Designing a minibinder against a bacterial pyridoxamine 5'-phosphate oxidase N-terminal domain-containing protein

Target sequence: MTSEQLQDLRELLSSQRLLSLSVLIDGAPYAGLLPYTFVPEHGAVLVHASKLARHTRGLEPGARFSMVIHRPDRPDADPLQVPRVTLEGTVEVLERGTDDYREGQRSYIARFPSSEQTFQLGDFNLYHLRFEKGRYVGGFARAVNVTARDVKLLA

Starting binder: MTNEEKLKKIFEILERKYRKLKDIYEKNGSLTPKERRRLDRVIDQMTIVILFPNEDFDLEAVEAD

This is the structural model for those sequences.
């Protein structure tokens, strides 16, 4: 990716609040919609999810995920021009009592202040969805691969 | 009531519903299809309230659900 494309990707990841998650549950694809925050220093997004939610069954440590983040579709614009990214990688569960967990909790609550109560439920975990590769589409015919090196440069 | 007070009451209701369904799951090792739909709905409602804390939510609808 060029420096301009990397900056556009950072802005996309920082500006949106929802990701479309794809995971495997019992060998079948399952799609979910999750609030997230971008954590460029970890090459990841942070999600906070209940262990009892269906989509969370596909978020075991080391599981593969795919996700899509896109700008809003507009009725007056070509949907193929909507800037978007597909990213795939590996799930990591943050352990309670670690600096990573405390940092993640602070970051998530800073973005979603109303989420503070869900941290007291005991069945919600913090997850890094760590990026390994993907594909950024800045518009029609403007697609580029996101490499492992590009992920490191998001920081 | 203020929107902040209303939001707090909505979260208290959602938390009670969540804990009740969690207790059923822990006791029985599973949920029925109806209980699964209720839990999914509670989790979705929590997500919506987290994303839109200034929305004028219907407290009575949450209580009745």
């Amino acid at each position: 990716m060029t420096s301009e494309q990397l900056q556009d990707l950072r802005e996309l990841l920082s500006s949106q609040r929802l990701l479309s998650l794809s995971v495997l549950i019992d060998g079948a694809p399952y799609a979910g919609l999750l609030p997230y925050t971008f954590v460029p220093e970890h090459g990841a997004v942070l999600v906070h999810a209940s262990k009892l939610a269906r989509h969370t069954r596909g978020l075991e440590p080391g599981a593969r995920f795919s996700m899509v983040i896109h700008r809003p579709d507009r009725p007056d614009a070509d949907p193929l021009q909507v800037p978007r990214v597909t990213l795939e990688g590996t799930v990591e569960v943050l352990e309670r009592g670690t600096d990573d967990y405390r940092e993640g909790q602070r970051s998530y609550i800073a973005r979603f202040p109303s989420s503070e109560q869900t941290f007291q439920l005991g069945d919600f975990n913090l997850y890094h969805l760590r990026f390994e590769k993907g594909r950024y589409v800045g518009g029609f015919a403007r697609a580029v691969n996101v490499t492992a090196r590009d992920v490191k440069l998001l920081a | 009531m203020t929107n902040e007070e209303k939001l707090k009451k909505i979260f208290e209701i959602l938390e009670r519903k969540y804990r009740k369904l969690k207790d059923i799951y822990e006791k029985n090792g599973s949920l029925t299809p109806k209980e699964r739909r209720r839990l999914d709905r509670v989790i979705d409602q929590m997500t919506i309230v987290i994303l839109f804390p200034n929305e004028d939510f219907d407290l009575e609808a949450v209580e009745a659900d």

Every structure and every effect on binding described here is a computed prediction, with no measurement behind it.

The first design puts valine in place of the binder's Lys22, tyrosine in place of Ile50 and tryptophan in place of Leu51. It ranks about level with the start. The binder adopts a different pose, in which none of the new side chains stays in contact with the target. Lys22's salt bridge to the target's Asp123 is gone, as is the nonpolar contact of Ile50 and Leu51 with its Phe112. The contacts do not explain the tie, and the starting binder is kept.

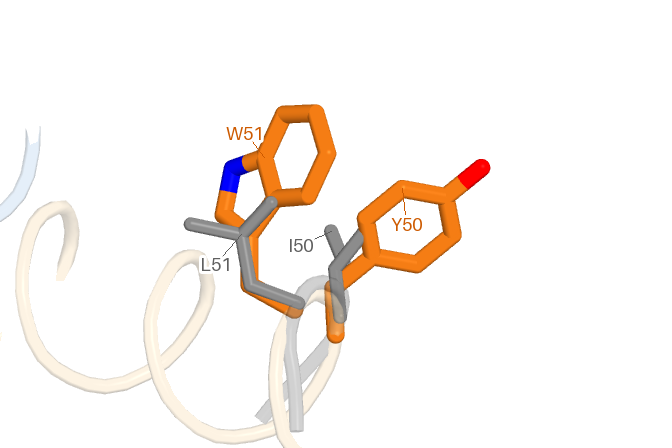
Tryptophan for Leu51 and tyrosine for Ile50, with the old binder laid onto the new pose; old side chains are gray, new ones orange and target residues blue, though none is near enough to draw here. These views use one predicted model apiece and draw its polar contacts as dashes; the text goes by what most predictions agree on, which may be fewer bonds.

Lysine in place of the binder's Arg36, on the second helix, ranks worse. Arginine hydrogen-bonds to the backbone of the target's Leu52. With lysine the binder cannot be placed reliably, so there are no new contacts to explain the drop.

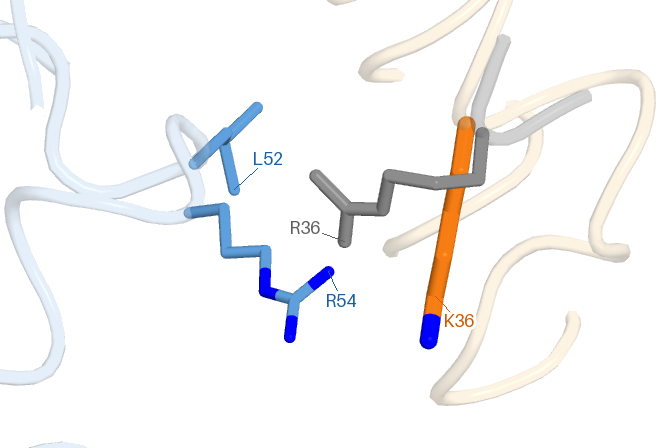
Lysine for Arg36, beside the target's Leu52 and Arg54.

Lysine in place of Glu15, on the binder's first helix, is predicted to boost binding greatly. Glutamate only rests against the target's Leu121. Lysine keeps that contact and adds hydrogen bonds to Gln117 and Gln120 on the same target helix, probably because its long, flexible chain can carry a donor group to their amide oxygens. The binder's Arg19, Met46 and Ile50 also gain contacts along that helix. This becomes the best design so far.

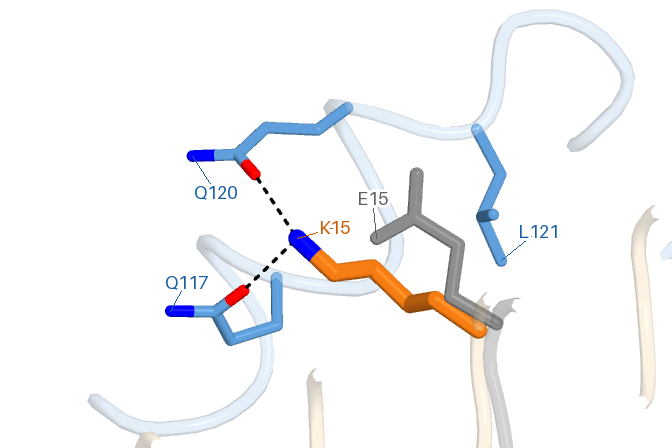
Lysine for Glu15, with the target's Gln117, Gln120 and Leu121.

Isoleucine in place of Leu51, at the end of the binder's second helix, leaves predicted binding about unchanged. Both residues lie against the target's Leu18 and Pro35 and hydrogen-bond through their backbone to its Arg17. This nonpolar patch seems to accept either isomer, and leucine stays.

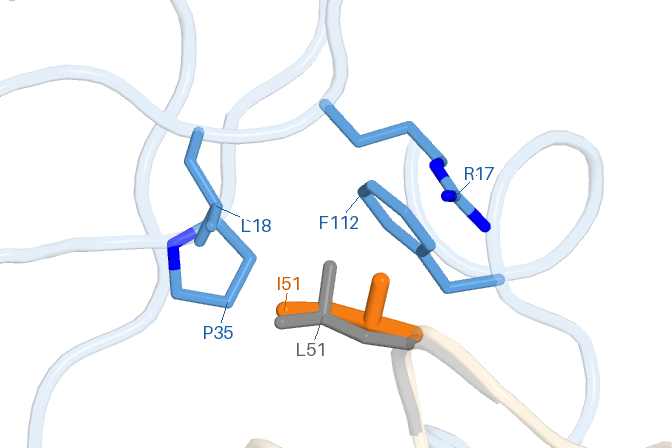
Isoleucine for Leu51, near the target's Arg17, Leu18, Pro35 and Phe112.

With arginine in place of Lys22, glutamate in place of Arg36 and phenylalanine in place of Met46, the modelled interface improves. Arg22 keeps lysine's contacts with the target's Leu52 and Asp123, and adds a salt bridge to Asp123 and a hydrogen bond to the Leu121 backbone. Glu36 trades the hydrogen bond to Leu52 for salt bridges with the target's Arg54 and Arg57. Phe46 covers the target's Thr118 and Leu121, as methionine did, and its broad ring also reaches Phe124. Any of these could contribute, and all three are carried into the new best design so far.

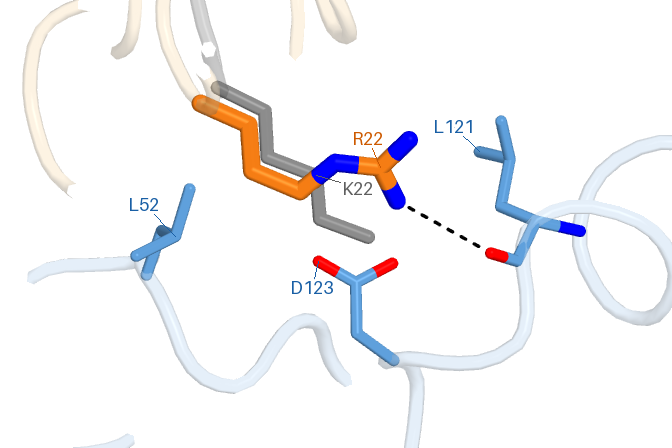
Arginine for Lys22, with the target's Leu52, Leu121 and Asp123.

The next design has leucine in place of each of Phe11, Tyr18 and Ile50, and asparagine in place of Lys15. It is strongly disfavored by the calculation. The binder's Tyr18 had hydrogen-bonded to the target's Ser50 and Asp123 while nestling among Leu52, Leu121 and Phe124; leucine keeps only Phe124. The shorter Asn15 loses both glutamine hydrogen bonds, and Leu11 loses the target's Ser114. Leu50 actually touches more of the target, so the losses along the first helix are the likelier cause.

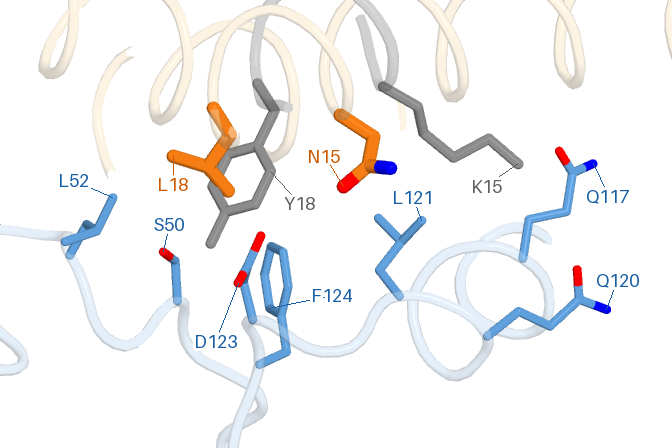
Leucine for Tyr18 and asparagine for Lys15, with target residues including Ser50, Gln117, Gln120 and Asp123.

Valine in place of Leu7, leucine in place of Phe46 and methionine in place of both Phe11 and Leu51 together rank lower than the best design so far. Val7 and Met11 lose touch with the target's Ser114, Leu46 with its Leu121 and Phe124, and Met51 with its Phe112. The binder's Tyr18 also drops its hydrogen bond to Asp123. Thinner nonpolar coverage may be the cost, though no single substitution can be blamed.

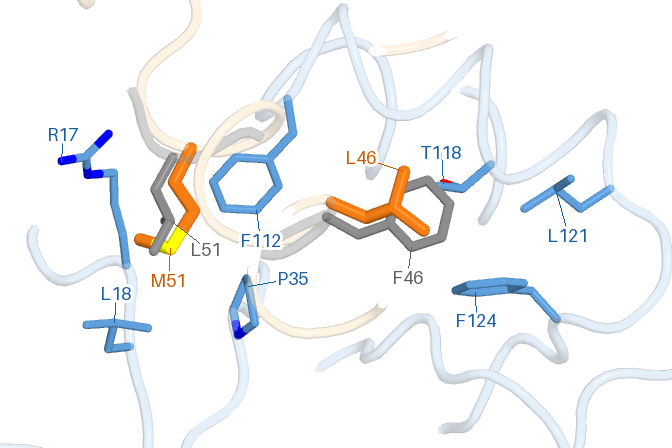
Methionine for Leu51 and leucine for Phe46, with target residues including Phe112, Leu121 and Phe124.

Another design combines leucine in place of both Phe11 and Ile50, glutamine in place of Asp40 and tyrosine in place of Phe46. The modelled interface deteriorates sharply. The pose shifts, and none of the four new residues holds a lasting contact. Asp40's salt bridge to the target's Arg54 disappears, along with Phe46's nonpolar packing. A hydroxyl may fit poorly at position 46, but the shift obscures the cause.

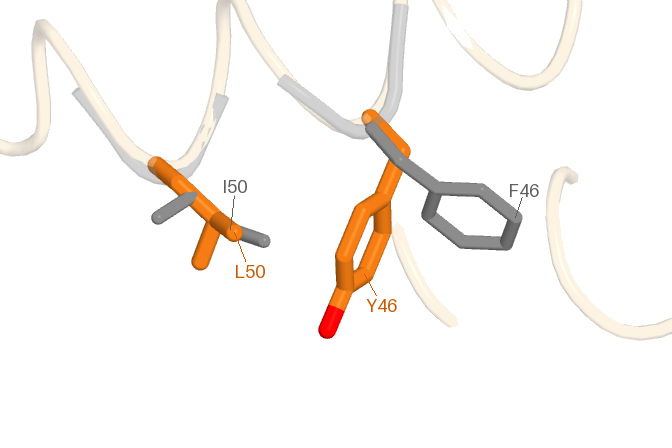
Leucine for Ile50 and tyrosine for Phe46, with the old binder laid onto the new pose and no target residue close enough to draw.

Asparagine in place of the binder's Tyr18 is predicted to diminish binding. It still hydrogen-bonds to the target's Asp123, but loses the bond to Ser50 and all of the ring's packing. The binder's nearby Arg22 loses its salt bridge and backbone hydrogen bond too. Because this substitution comes alone, it suggests that the site needs tyrosine's bulk and reach as well as a polar group.

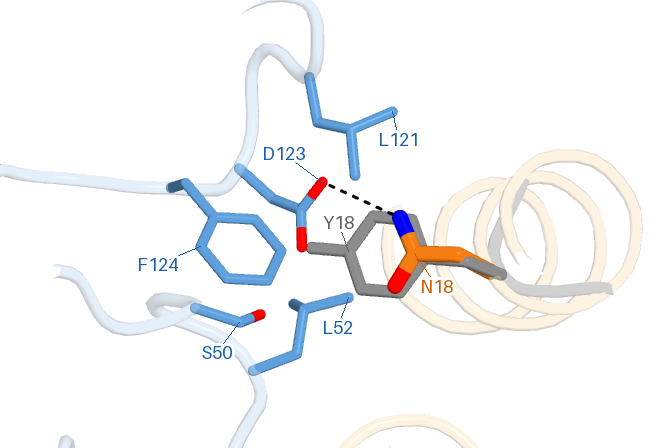
Asparagine for Tyr18, among the target's Ser50, Leu52, Leu121, Asp123 and Phe124.

Glutamine in place of Phe52, in the binder loop after the second helix, makes little difference to the ranking. The ring only grazes the target's Arg17, so little seems lost when glutamine makes no lasting contact. The substitution is not kept.

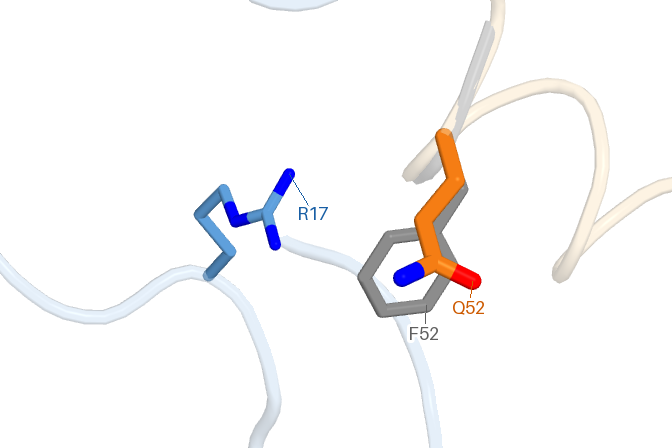
Glutamine for Phe52, near the target's Arg17.

A design with serine in place of Lys15, histidine in place of Tyr18 and glutamine in place of Glu36 ranks far worse. Ser15 makes no hydrogen bonds to the target's glutamines. His18 retains the target's Asp123 and Leu121 but misses Ser50, Leu52 and Phe124. Gln36 swaps the salt bridges for a hydrogen bond to the target's Leu52 backbone. The shorter side chains at 15 and 18 are plausible culprits, since each position has mattered on its own.

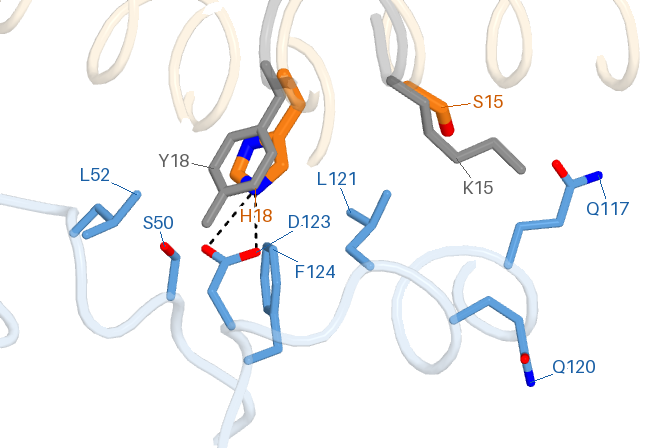
Histidine for Tyr18 and serine for Lys15, with target residues including Ser50, Gln117, Gln120 and Asp123.

Alanine in place of the binder's Leu7 ranks about the same as the best design so far. Leucine just brushes the target's Ser114, and alanine falls short of it. The position appears peripheral, and leucine remains.

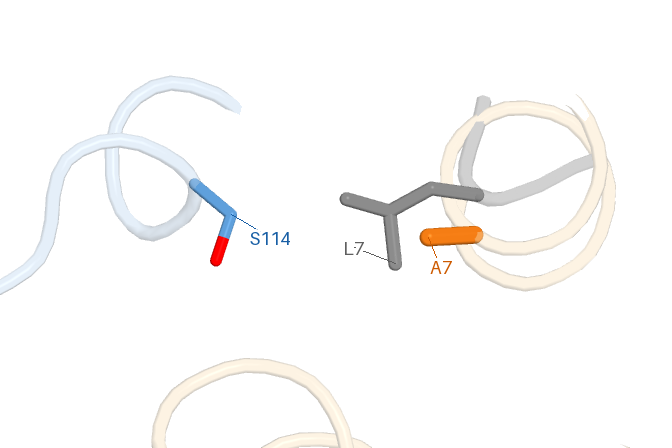
Alanine for Leu7, near the target's Ser114.

Methionine in place of Phe11, phenylalanine in place of Tyr18, arginine in place of Ile43 and tyrosine in place of Phe52 are together predicted to diminish binding greatly. The binder moves to another pose, where residues 11, 18 and 43 lose their contacts and Tyr52 lands on the target's Thr118 and Phe124. Phe18 lacks the hydroxyl for tyrosine's hydrogen bonds, and Arg43 brings a charge to where isoleucine met the target's Ala53. Either might unsettle the original pose.

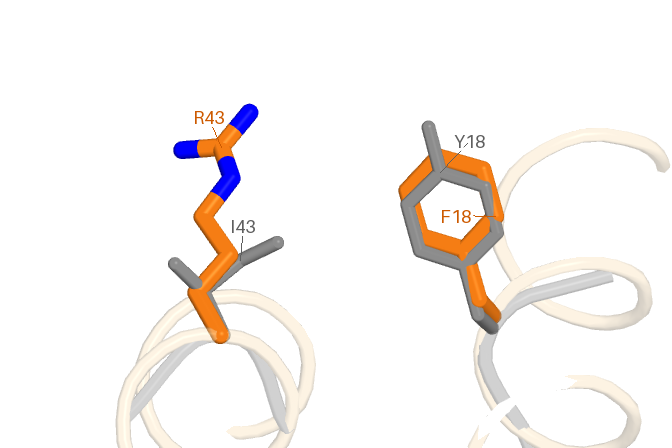
Phenylalanine for Tyr18 and arginine for Ile43, with the old binder laid onto the new pose and no target residue close enough to draw.

With arginine in place of both Leu39 and Pro53, serine in place of Leu51 and methionine in place of Phe52, the design ranks much lower. Ser51 keeps the backbone hydrogen bond to the target's Arg17 but leaves its Leu18 and Pro35 uncovered. The binder's Arg53 sits near that same Arg17, where like charges probably repel, while Met52 makes no lasting contact. Arg39 adds a hydrogen bond to the target's Leu52 backbone, but the binder's Glu36 and Asp40 lose salt bridges to the target's Arg57 and Arg54, respectively.

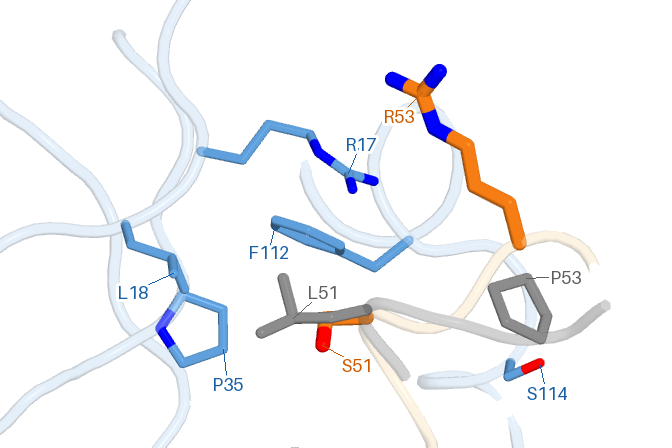
Serine for Leu51 and arginine for Pro53, with target residues including Arg17, Leu18 and Pro35.

Isoleucine in place of Val62, on the binder's third helix, leaves the modelled interface much as it was. Neither side chain stays in contact with the target, and valine is retained.

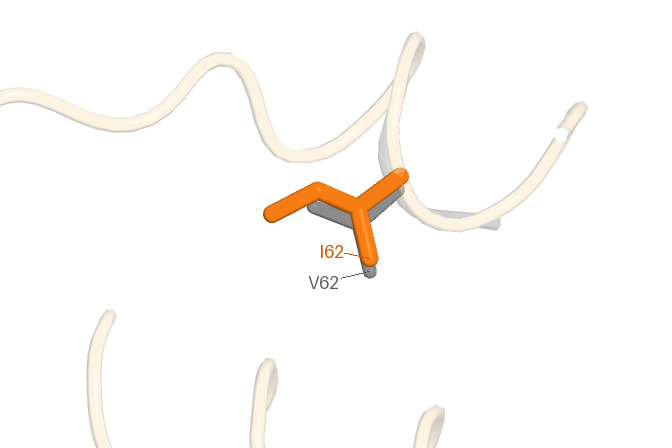
Isoleucine for Val62, with no target residue close enough to draw.

Valine in place of the binder's Leu39 is favored by the calculation. Both side chains rest on the target's Leu52, and the only other difference is that the binder's Arg22 loses its contact with that leucine. A smaller residue may let the second helix sit more comfortably, but the contacts do not account for the gain. This is now the best design so far.

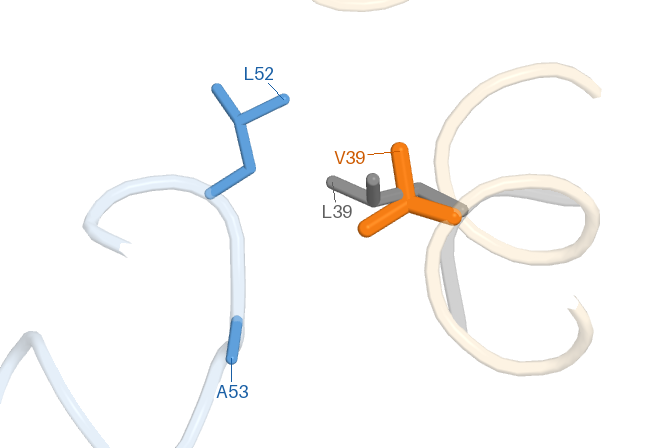
Valine for Leu39, beside the target's Leu52 and Ala53.

The next design has alanine in place of Tyr25, serine in place of Glu36, leucine in place of Val49 and glutamate in place of Asn54. It ranks higher. Ala25 only skims the target's Leu52, where tyrosine had packed, and Ser36 gives up both salt bridges, so those interactions appear dispensable. Residue 49 still grazes the target's Ser114, and the binder's residue 54 stays off the interface. The gain may be indirect: the binder's Arg22 and Phe46 regain the target's Leu52 and Phe124, respectively, and Asp40 hydrogen-bonds to the target's Arg54 backbone. All four substitutions are carried forward.

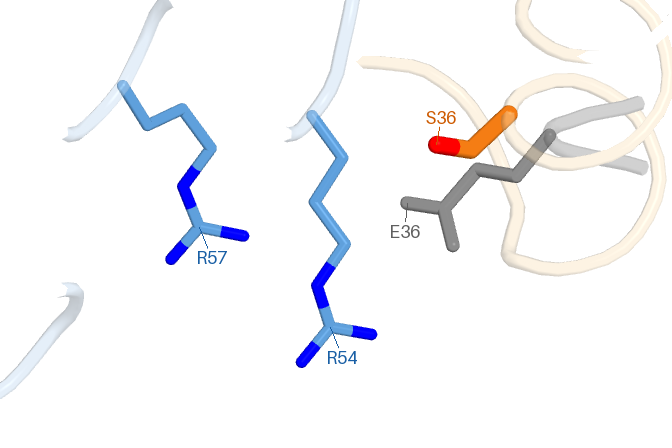
Serine for Glu36, near the target's Arg54 and Arg57.

With asparagine in place of Asp40, valine in place of Ile43 and isoleucine in place of Leu49, the modelled interface deteriorates greatly. Asn40 keeps the backbone hydrogen bond but lacks a negative charge to complement the target's Arg54. The shorter Val43 touches the target's Ala53 instead of Phe124, Ile49 still brushes its Ser114, and the binder's Lys15 loses its packing against Gln117. These modest changes do not clearly explain so large a drop.

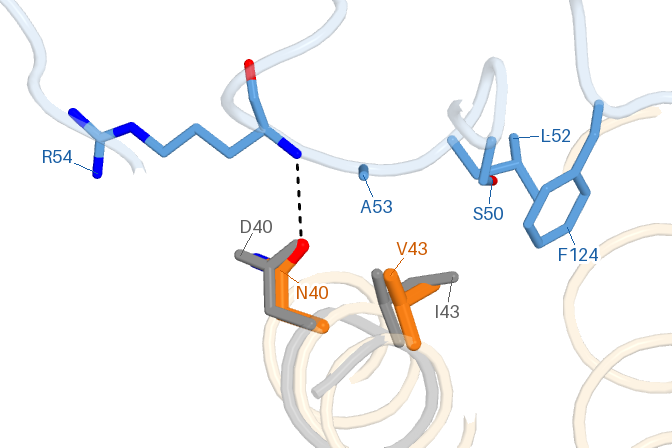
Asparagine for Asp40 and valine for Ile43, with target residues including Ala53, Arg54 and Phe124.

The best design overall carries Lys15, Arg22, Ala25, Ser36, Val39, Phe46, Leu49 and Glu54. It ranks far better than the start, and its interface is predicted with confidence.

Final binder: MTNEEKLKKIFEILKRKYRKLRDIAEKNGSLTPKESRRVDRVIDQFTILILFPEEDFDLEAVEAD

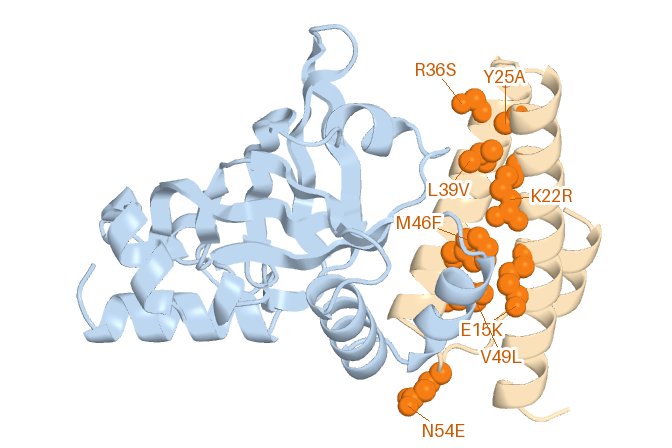
The whole final complex, with the target pale blue, the binder pale orange and the side chains that differ from the start as orange spheres.

Against this target, the predictions favor a first helix with long side chains that combine packing and hydrogen bonding. The clearest evidence is for lysine at binder position 15, reaching the target's Gln117 and Gln120, and tyrosine at 18, linking its Ser50 and Asp123 amid nonpolar neighbors. Arginine at 22, paired with the target's Asp123, and phenylalanine at 11, against its Ser114 and Gln117, also belong to the favored interface, though neither was tested alone.

On the second helix, the predictions favor mostly nonpolar residues: a compact valine at 39 against the target's Leu52, isoleucine at 43 and phenylalanine at 46 over its Phe124, isoleucine at 50 by its Phe112, and leucine or isoleucine at 51 over its Leu18 and Pro35. Aspartate at 40 suits the target's Arg54, while position 36 needs no salt bridge. Binder positions 7, 52 and 62 tolerate the single substitutions tried. The calculation disfavors asparagine at 18 and lysine for arginine at 36. On the weaker evidence of combined substitutions, it also argues against shortening residue 15, making the nonpolar face smaller or more polar at 43, 46 or 51, and placing a positive charge beside the target's Arg17.